Mutations in a minibinder designed against a COQ10 START domain protein

The target was a coenzyme Q-binding protein COQ10 START domain-containing protein from Actinomycetota, possibly one domain of the full protein. Its site was a largely hydrophobic surface formed by strands, loops and a helix.

Target sequence: MTAILCSPRPRYASRMPVLSKTVEVTADAASIMAIVADIERYPEWNEGVKGAWVLARYDDGRPSQVRLDTAVQGIEGTYIHAVYYPGENQIQTVMQQGELFAKQEQLFSVVATGAASLLTVDMDVQVTMPVPEPMVKMLLNNVLEHLAENLKQRAEQLAAS

Starting binder, 93 residues: SLAVRDFKMLLMAIGVMVNEVEDPEPDLREFTRVAVENMNDEDTEEFLRLVREAYEREARKAGTPSEKKIVEMLRIVIDVAKEEWREKRAREG

Computed backbone of the complex, before any changes:
């Protein structure tokens, strides 16, 4: 393959940046991924989720489509997400249906670091209304920080029991 | 409607800002200016009605410092929306 002399990398002039949060979790990677994959139990630990259902599964039994009933700052929403497994310790959700957002994508990634793990949550969201960028970023950072902290707390609680 | 959509986003943003931002007025002013600029008169009137209703409901029940701050944030949106709408109509003839 002699294509290494190809053109410059793609243009990103109008792209919004992906928001990201990394936290250290005192639990192994498999335990964290199991919590993320157990979507029906999200209401037990994820403050923003009031109801969760697996709508479809891949042949291996893993969820492929889910419904989440959410409440963020008391504002309720219902969202349908496709679920993908791009790597061994990665789970991705992509919104298929919902209000307020034109795009909502999340990626959970875990890297083991010995007795603990590093959990990274990436969030790529676009809203349907013309909201000032700083306000959207503040809202999304708040959601992202709560999600990462809730997941950390759940994983550490289960590991200590 | 656009009014309901923007009202819902406003309430979510207020809920976060009450605990995260010491002086939310600049952000509320910018949100409100953009919202009014992008809504027709009918939607703007509906937006104001929704925010006023929320303001009155919260003002009757507010007791904690956070609840009182929410009431003040809603008042700021009302005042800014009225001024921005007035200015927009003056520009448009």
């Amino acid at each position: 393959m002699t294509a290494i002399l190809c053109s410059p990398r793609p243009r990103y002039a109008s792209r919004m940046p992906v928001l990201s949060k990394t936290v250290e979790v005192t639990a192994d990677a498999a335990s964290i991924m199991a919590i993320v994959a157990d979507i029906e139990r999200y209401p037990e630990w994820n403050e923003g989720v009031k109801g969760a259902w697996v709508l479809a599964r891949y042949d291996d039994g893993r969820p492929s489509q889910v419904r989440l009933d959410t409440a963020v700052q008391g504002i309720e929403g219902t969202y349908i997400h496709a679920v993908y497994y791009p790597g061994e310790n990665q789970i991705q959700t992509v919104m298929q249906q919902g209000e307020l957002f034109a795009k909502q994508e999340q990626l959970f990634s875990v890297v083991a670091t010995g007795a603990a793990s590093l959990l990274t949550v990436d969030m790529d969201v676009q809203v349907t209304m013309p909201v000032p960028e700083p306000m959207v970023k503040m809202l999304l950072n708040n959601v992202l920080e709560h999600l990462a902290e809730n997941l950390k707390q759940r994983a550490e609680q289960l590991a200590a029991s | 409607s656009l009014a309901v959509r923007d009202f819902k986003m406003l309430l979510m943003a207020i809920g976060v800002m009450v605990n995260e931002v010491e002086d939310p007025e600049p952000d509320l002013r910018e949100f409100t200016r953009v919202a009014v600029e992008n809504m027709n008169d009918e939607d703007t009137e509906e937006f104001l009605r929704l925010v006023r209703e929320a303001y009155e409901r919260e003002a009757r029940k507010a007791g904690t410092p956070s609840e009182k701050k929410i009431v003040e944030m809603l008042r700021i949106v009302i005042d800014v929306a009225k001024e921005e709408w007035r200015e927009k109509r003056a520009r448009e003839g």

On the target, the site included strand residues V72, I75 and V127, loop residues Q73, E99, L100 and T128 to P132, and helical residues M135, M138, L139 and N142. The binder laid its first helix across this surface, while its second helix met target P130 to P132 and M135.

All structures and outcomes were computed rather than measured, so every effect on binding is a prediction. Each design was made from and compared with the parent sequence, meaning the best design up to that point. All mutations were in the binder.

1. A13I in helix 1 and E56R in helix 3 were together predicted to be strongly beneficial. Isoleucine kept alanine's contact with target M135, while position 56 had no stable target contact in either form. Binder R5 gained target L100 and binder D27 gained target M135, although binder M9, M17 and V21 each lost a contact. Better filling of the hydrophobic space at position 13 was a plausible cause, but neither mutation was tested alone. Both were carried forward.

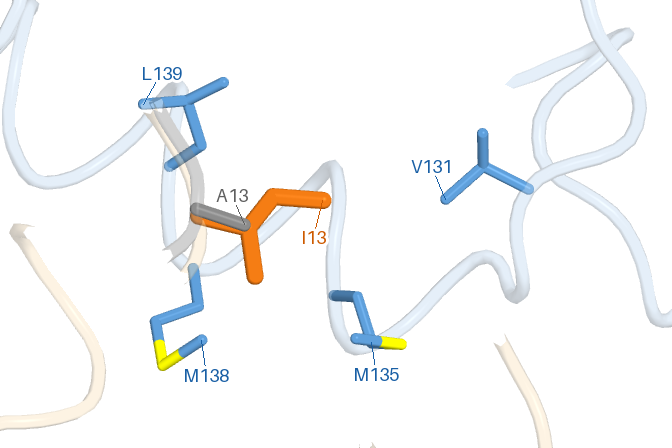
A13I is shown with the old side chain in gray, the new one in orange, and target V131, M135, M138 and L139 in blue. Throughout, dashed lines are the polar contacts of just the one model drawn; only those that persist from model to model count as bonds in the text.

2. V16H in helix 1 with N38I in helix 2 came out far behind in the prediction, and the binder could not be placed reliably. V16 had sat among target Q73, M138, L139 and N142, whereas N38 only grazed target P130. A larger, polar histidine may have fitted poorly into valine's space, though N38I could have contributed.

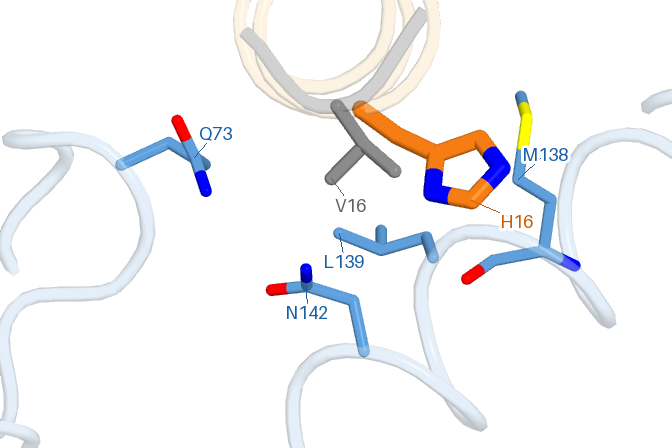
V16H is overlaid on the parent pose beside target Q73, M138, L139 and N142.

3. M12V in helix 1 was predicted to bind much worse. Methionine had reached target V72, Q73, I75 and L139, but valine retained only I75. Binder R5 also lost target L100, and binder V16 lost target Q73. The short, branched side chain apparently could not span the gap between the target's strands and helix.

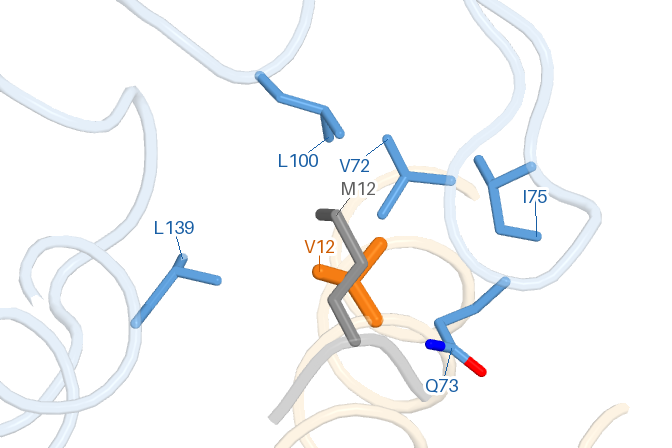
M12V is shown with target V72, Q73, I75, L100 and L139.

4. F7L and M9I, both in helix 1, came out ahead in the prediction. Position 7 made no persistent target contact before or after, and isoleucine preserved methionine's contacts with target V127 and M129. Binder I13 additionally reached target L139, suggesting a closer seating of the helix that could not be assigned to either mutation. This design became the parent sequence.

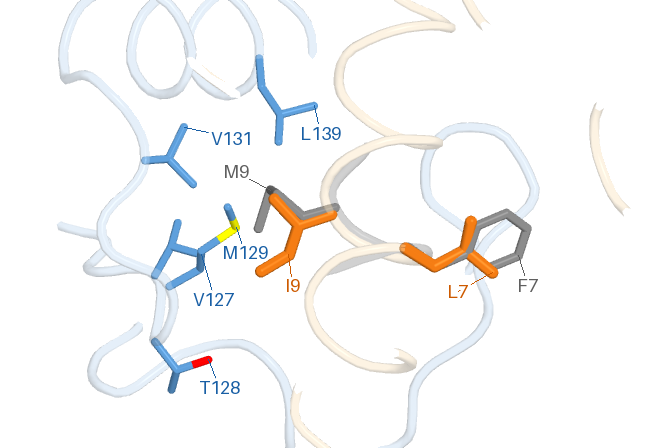
M9I and F7L are shown with target V127, T128, M129, V131 and L139.

5. G15F in helix 1 was predicted to be deleterious. The ring rested against target Q73, which glycine had scarcely reached, but binder M12 lost that same residue and binder I9 lost target M129. The added bulk may have disturbed packing along the helix.

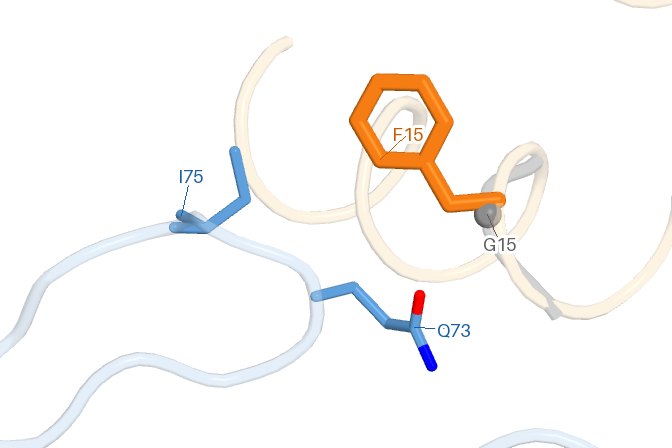
G15F is shown beside target Q73 and I75.

6. K8W and L11W in helix 1 were predicted to be severely damaging, and no dependable complex emerged. Both original residues had lain against target I75, with K8 also touching target L100. Two tryptophans a helical turn apart may have crowded this patch, and they removed a positive charge near target E99.

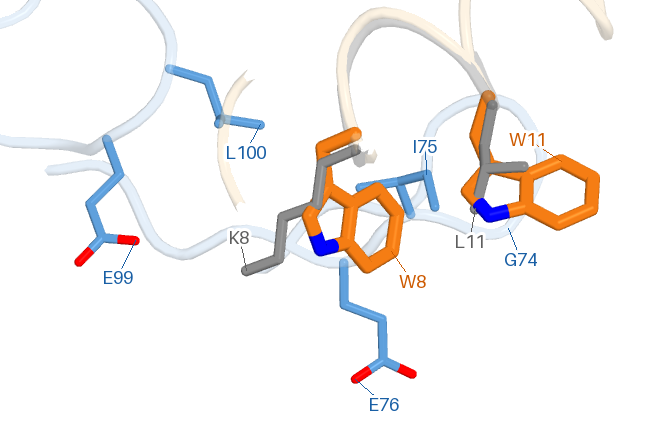
K8W and L11W are overlaid on the parent pose near target I75, E76, E99 and L100.

7. With M12I and E20D in helix 1, the design was predicted to bind worse. Isoleucine held target I75 and L139 but gave up V72 and Q73. Aspartate only brushed target N142, to which glutamate had hydrogen-bonded, and binder I13 lost target L139. Reduced reach at either mutated position could explain the result.

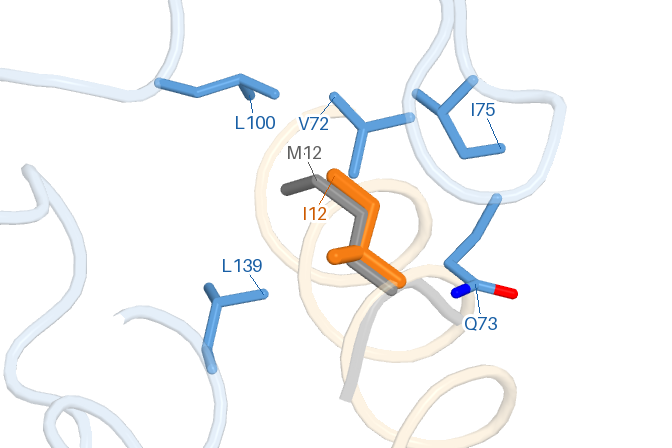
M12I is shown among target V72, Q73, I75, L100 and L139.

8. The helix 1 pair R5Q and I13F came out behind in the prediction. Glutamine kept target L100 but lost arginine's contacts with target T128 and M129, including a hydrogen bond to the T128 backbone. Phenylalanine added target V131 and V136 to the contacts at position 13. Either the wider contact failed to offset the loss of arginine, or the ring was itself too bulky.

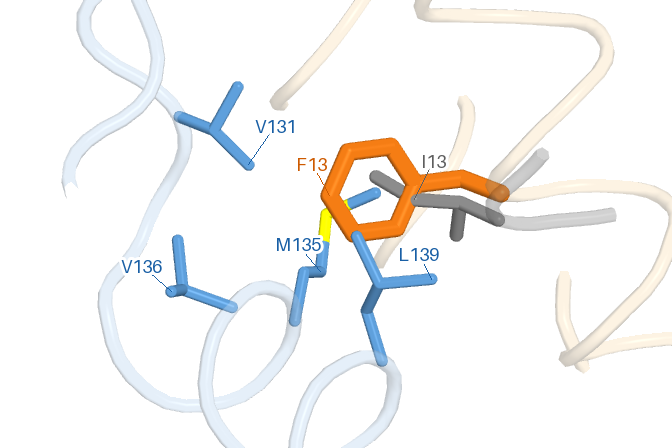
I13F is shown with target V131, M135, V136 and L139.

9. K8F with M17V, both in helix 1, was predicted to be strongly deleterious. The binder's placement was too uncertain to assign new contacts. K8 had touched target I75 and L100, and M17 had touched target M138. Either position may have depended on a long, flexible side chain.

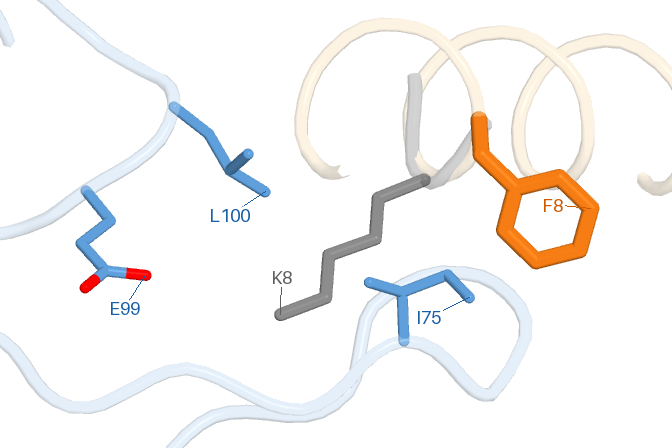
K8F is overlaid on the parent pose with target I75, E99 and L100.

10. I9T and M17L in helix 1 fell far behind in the prediction. Threonine kept target M129 but lost V127, while leucine still met target M138. Binder R5 lost target M129 and its hydrogen bond to T128, and binder V16 lost target N142. A smaller, polar residue at position 9 probably suited its hydrophobic surroundings poorly, although its effect was not isolated.

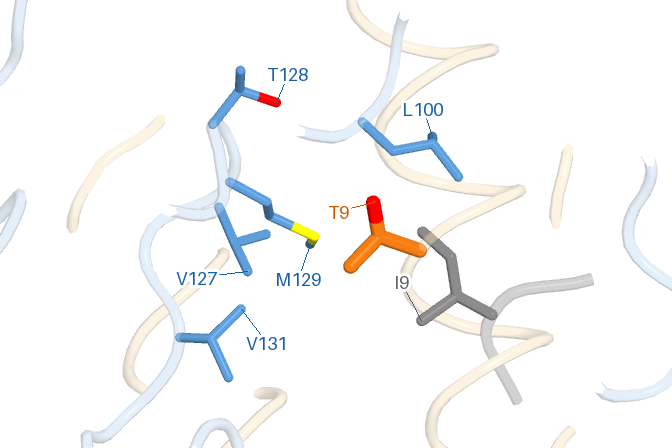
I9T is shown with target L100, V127, T128, M129 and V131.

11. I13M in helix 1 and N38E in helix 2 were predicted to be damaging. Methionine touched target M135 and L139 as isoleucine had, and glutamate made fuller contact with target P130 than asparagine had. Binder M12 lost target Q73, but the contacts offered no clear explanation.

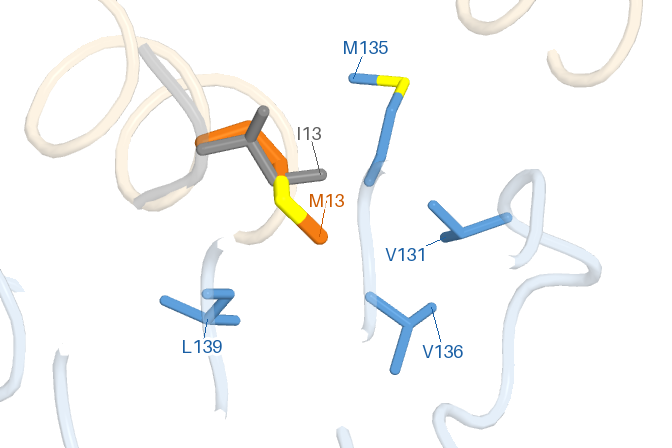
I13M is shown beside target V131, M135, V136 and L139.

12. A design carrying M12R and M17W in helix 1 was predicted to bind far worse, and it yielded no trustworthy binding arrangement. Arginine put a charge where M12 had met the nonpolar target residues V72, I75 and L139. Tryptophan added bulk where M17 had met target M138. Charge burial, crowding or both may have been responsible.

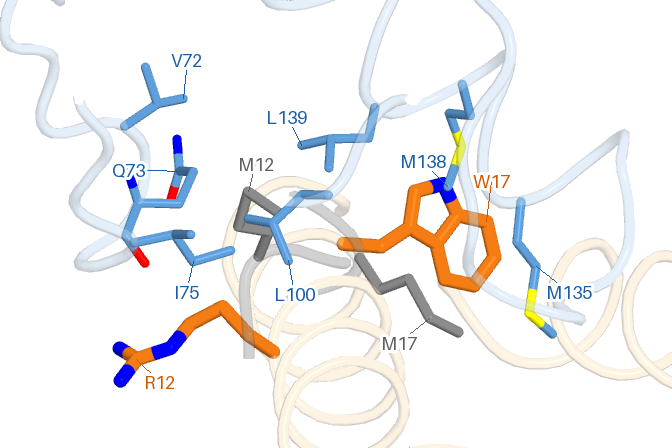
M12R and M17W are shown with target V72, I75, M135, M138 and L139.

13. K8M in helix 1 with F31E in helix 2 was predicted to be highly damaging. Methionine retained target I75 and L100, but of the ring's partners, target M129, V131 and M135, glutamate kept only M135. The binder shifted, forming new contacts that included a hydrogen bond from its N19 to target Q73, while its R5 lost target T128 and M129. Placing a charge against a hydrophobic patch was a likely cause, though losing the lysine may also have mattered.

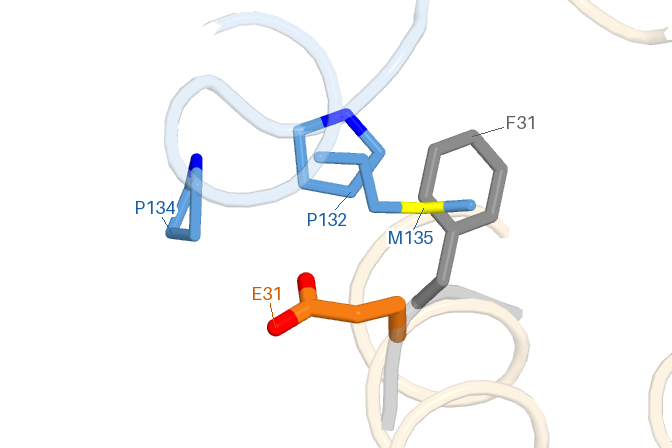
F31E is shown near target P132, P134 and M135, with the parent binder overlaid on the new pose.

14. G15P in helix 1 came out far behind in the prediction. Proline made fuller contact with target Q73 than glycine had, and binder M17 and F31 gained contacts, but binder R5 lost side-chain packing with target T128 and binder M12 lost target Q73. Proline cannot donate a backbone hydrogen bond and may have distorted the main interface helix.

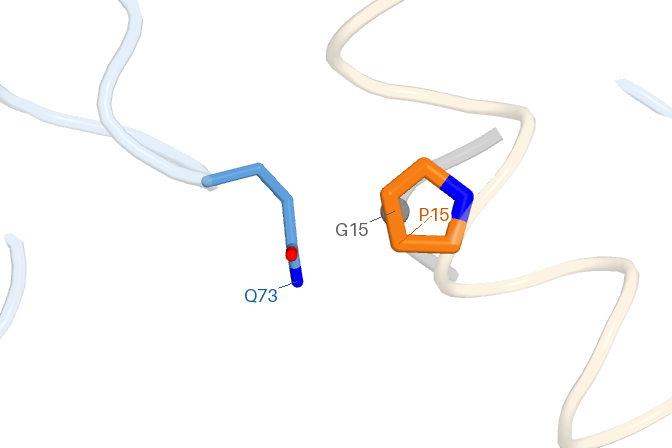
G15P is shown next to target Q73.

15. L11Y and I13F in helix 1 were predicted to be deleterious. Tyrosine kept leucine's contact with target I75, and phenylalanine again added target V131 and V136. Binder M12 exchanged target Q73 and L139 for F101, suggesting that one or both rings had displaced it.

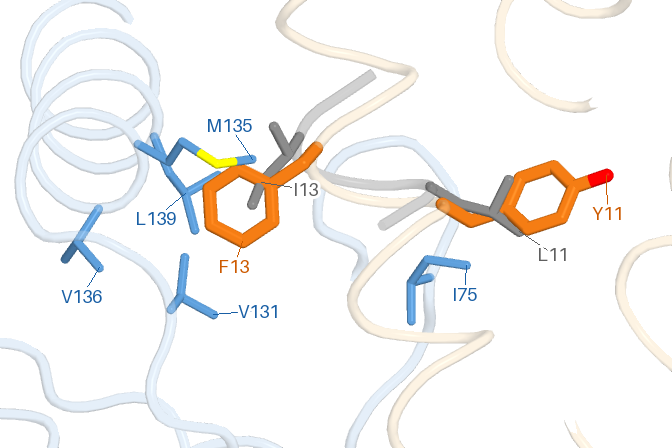
I13F and L11Y are shown with target I75, V131, M135, V136 and L139.

16. E20M in helix 1 was predicted to bind much worse. Glutamate's hydrogen bond to target N142 gave way to a glancing contact, and binder D27 lost target M135. This single mutation suggested that the edge of the site favored a polar partner over another hydrophobic side chain.

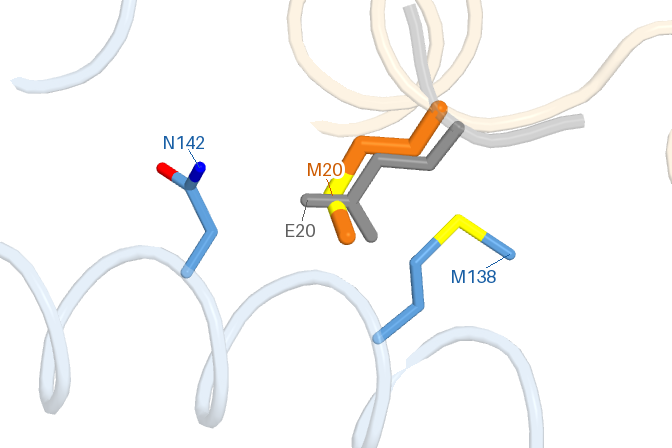
E20M is shown with target M138 and N142.

17. D6M in helix 1 was predicted to be advantageous. Aspartate had touched only target M129, whereas methionine extended across M129, P130 and V131. Binder L2 gained target M129, and binder R5 gained target E99 and rearranged its hydrogen bond to T128, although binder M12 lost target Q73. A flexible, nonpolar side chain probably matched this hydrophobic loop better than a carboxylate. D6M joined the parent sequence.

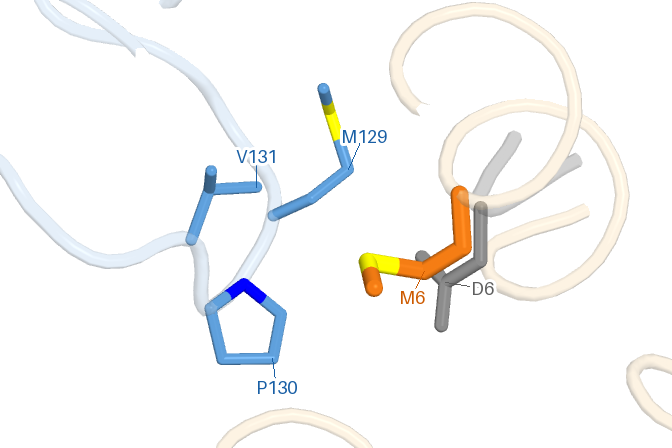
D6M is shown beside target M129, P130 and V131.

18. M17L in helix 1 with L28K in helix 2 came out behind in the prediction. Leucine preserved the contact with target M138, but binder V21 lost its own contact there. Lysine did not maintain the faint contact between L28 and target M135. These small changes did not reveal which mutation was responsible.

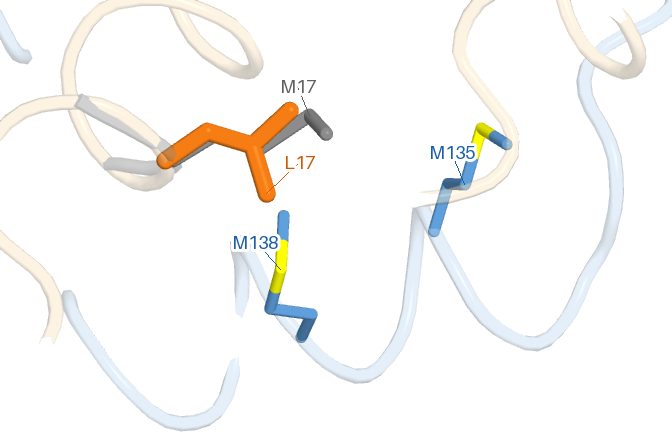
M17L is shown with target M135 and M138.

Design 17 was the best overall, carrying D6M, F7L, M9I, A13I and E56R. It was predicted to bind far better than the starting binder, and its interface was modeled with confidence.

Final sequence: SLAVRMLKILLMIIGVMVNEVEDPEPDLREFTRVAVENMNDEDTEEFLRLVREAYRREARKAGTPSEKKIVEMLRIVIDVAKEEWREKRAREG

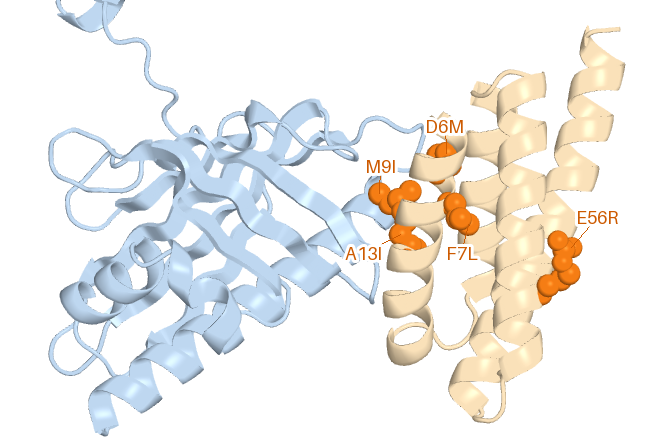
The final complex is shown with the target in pale blue, the binder in pale orange, and side chains that differ from the start as orange spheres.

The predictions favored a hydrophobic face on binder helix 1 with side chains of closely matched size. Methionine suited position 6, along the target's M129 to V131 loop, and position 12, bridging target V72, I75 and L139. Single mutations supported both preferences. Paired mutations pointed less firmly to isoleucine at binder positions 9 and 13, valine at 16, methionine at 17, and phenylalanine at 31 in helix 2, which together covered target M129, V131, M135, M138 and L139.

Around that face, the predictions favored long polar side chains: binder E20 hydrogen-bonded to target N142 and, on paired evidence only, binder R5 hydrogen-bonded to target T128 and binder K8 in a salt bridge with target E99. They disfavored shorter, branched residues at binder position 12, phenylalanine or proline at 15, and loss of the hydrogen bond at 20. Designs with aromatic rings at 8, 11 or 13, or polar or charged residues at 9, 12, 16 or 31, were also predicted to bind worse, although each carried a second mutation.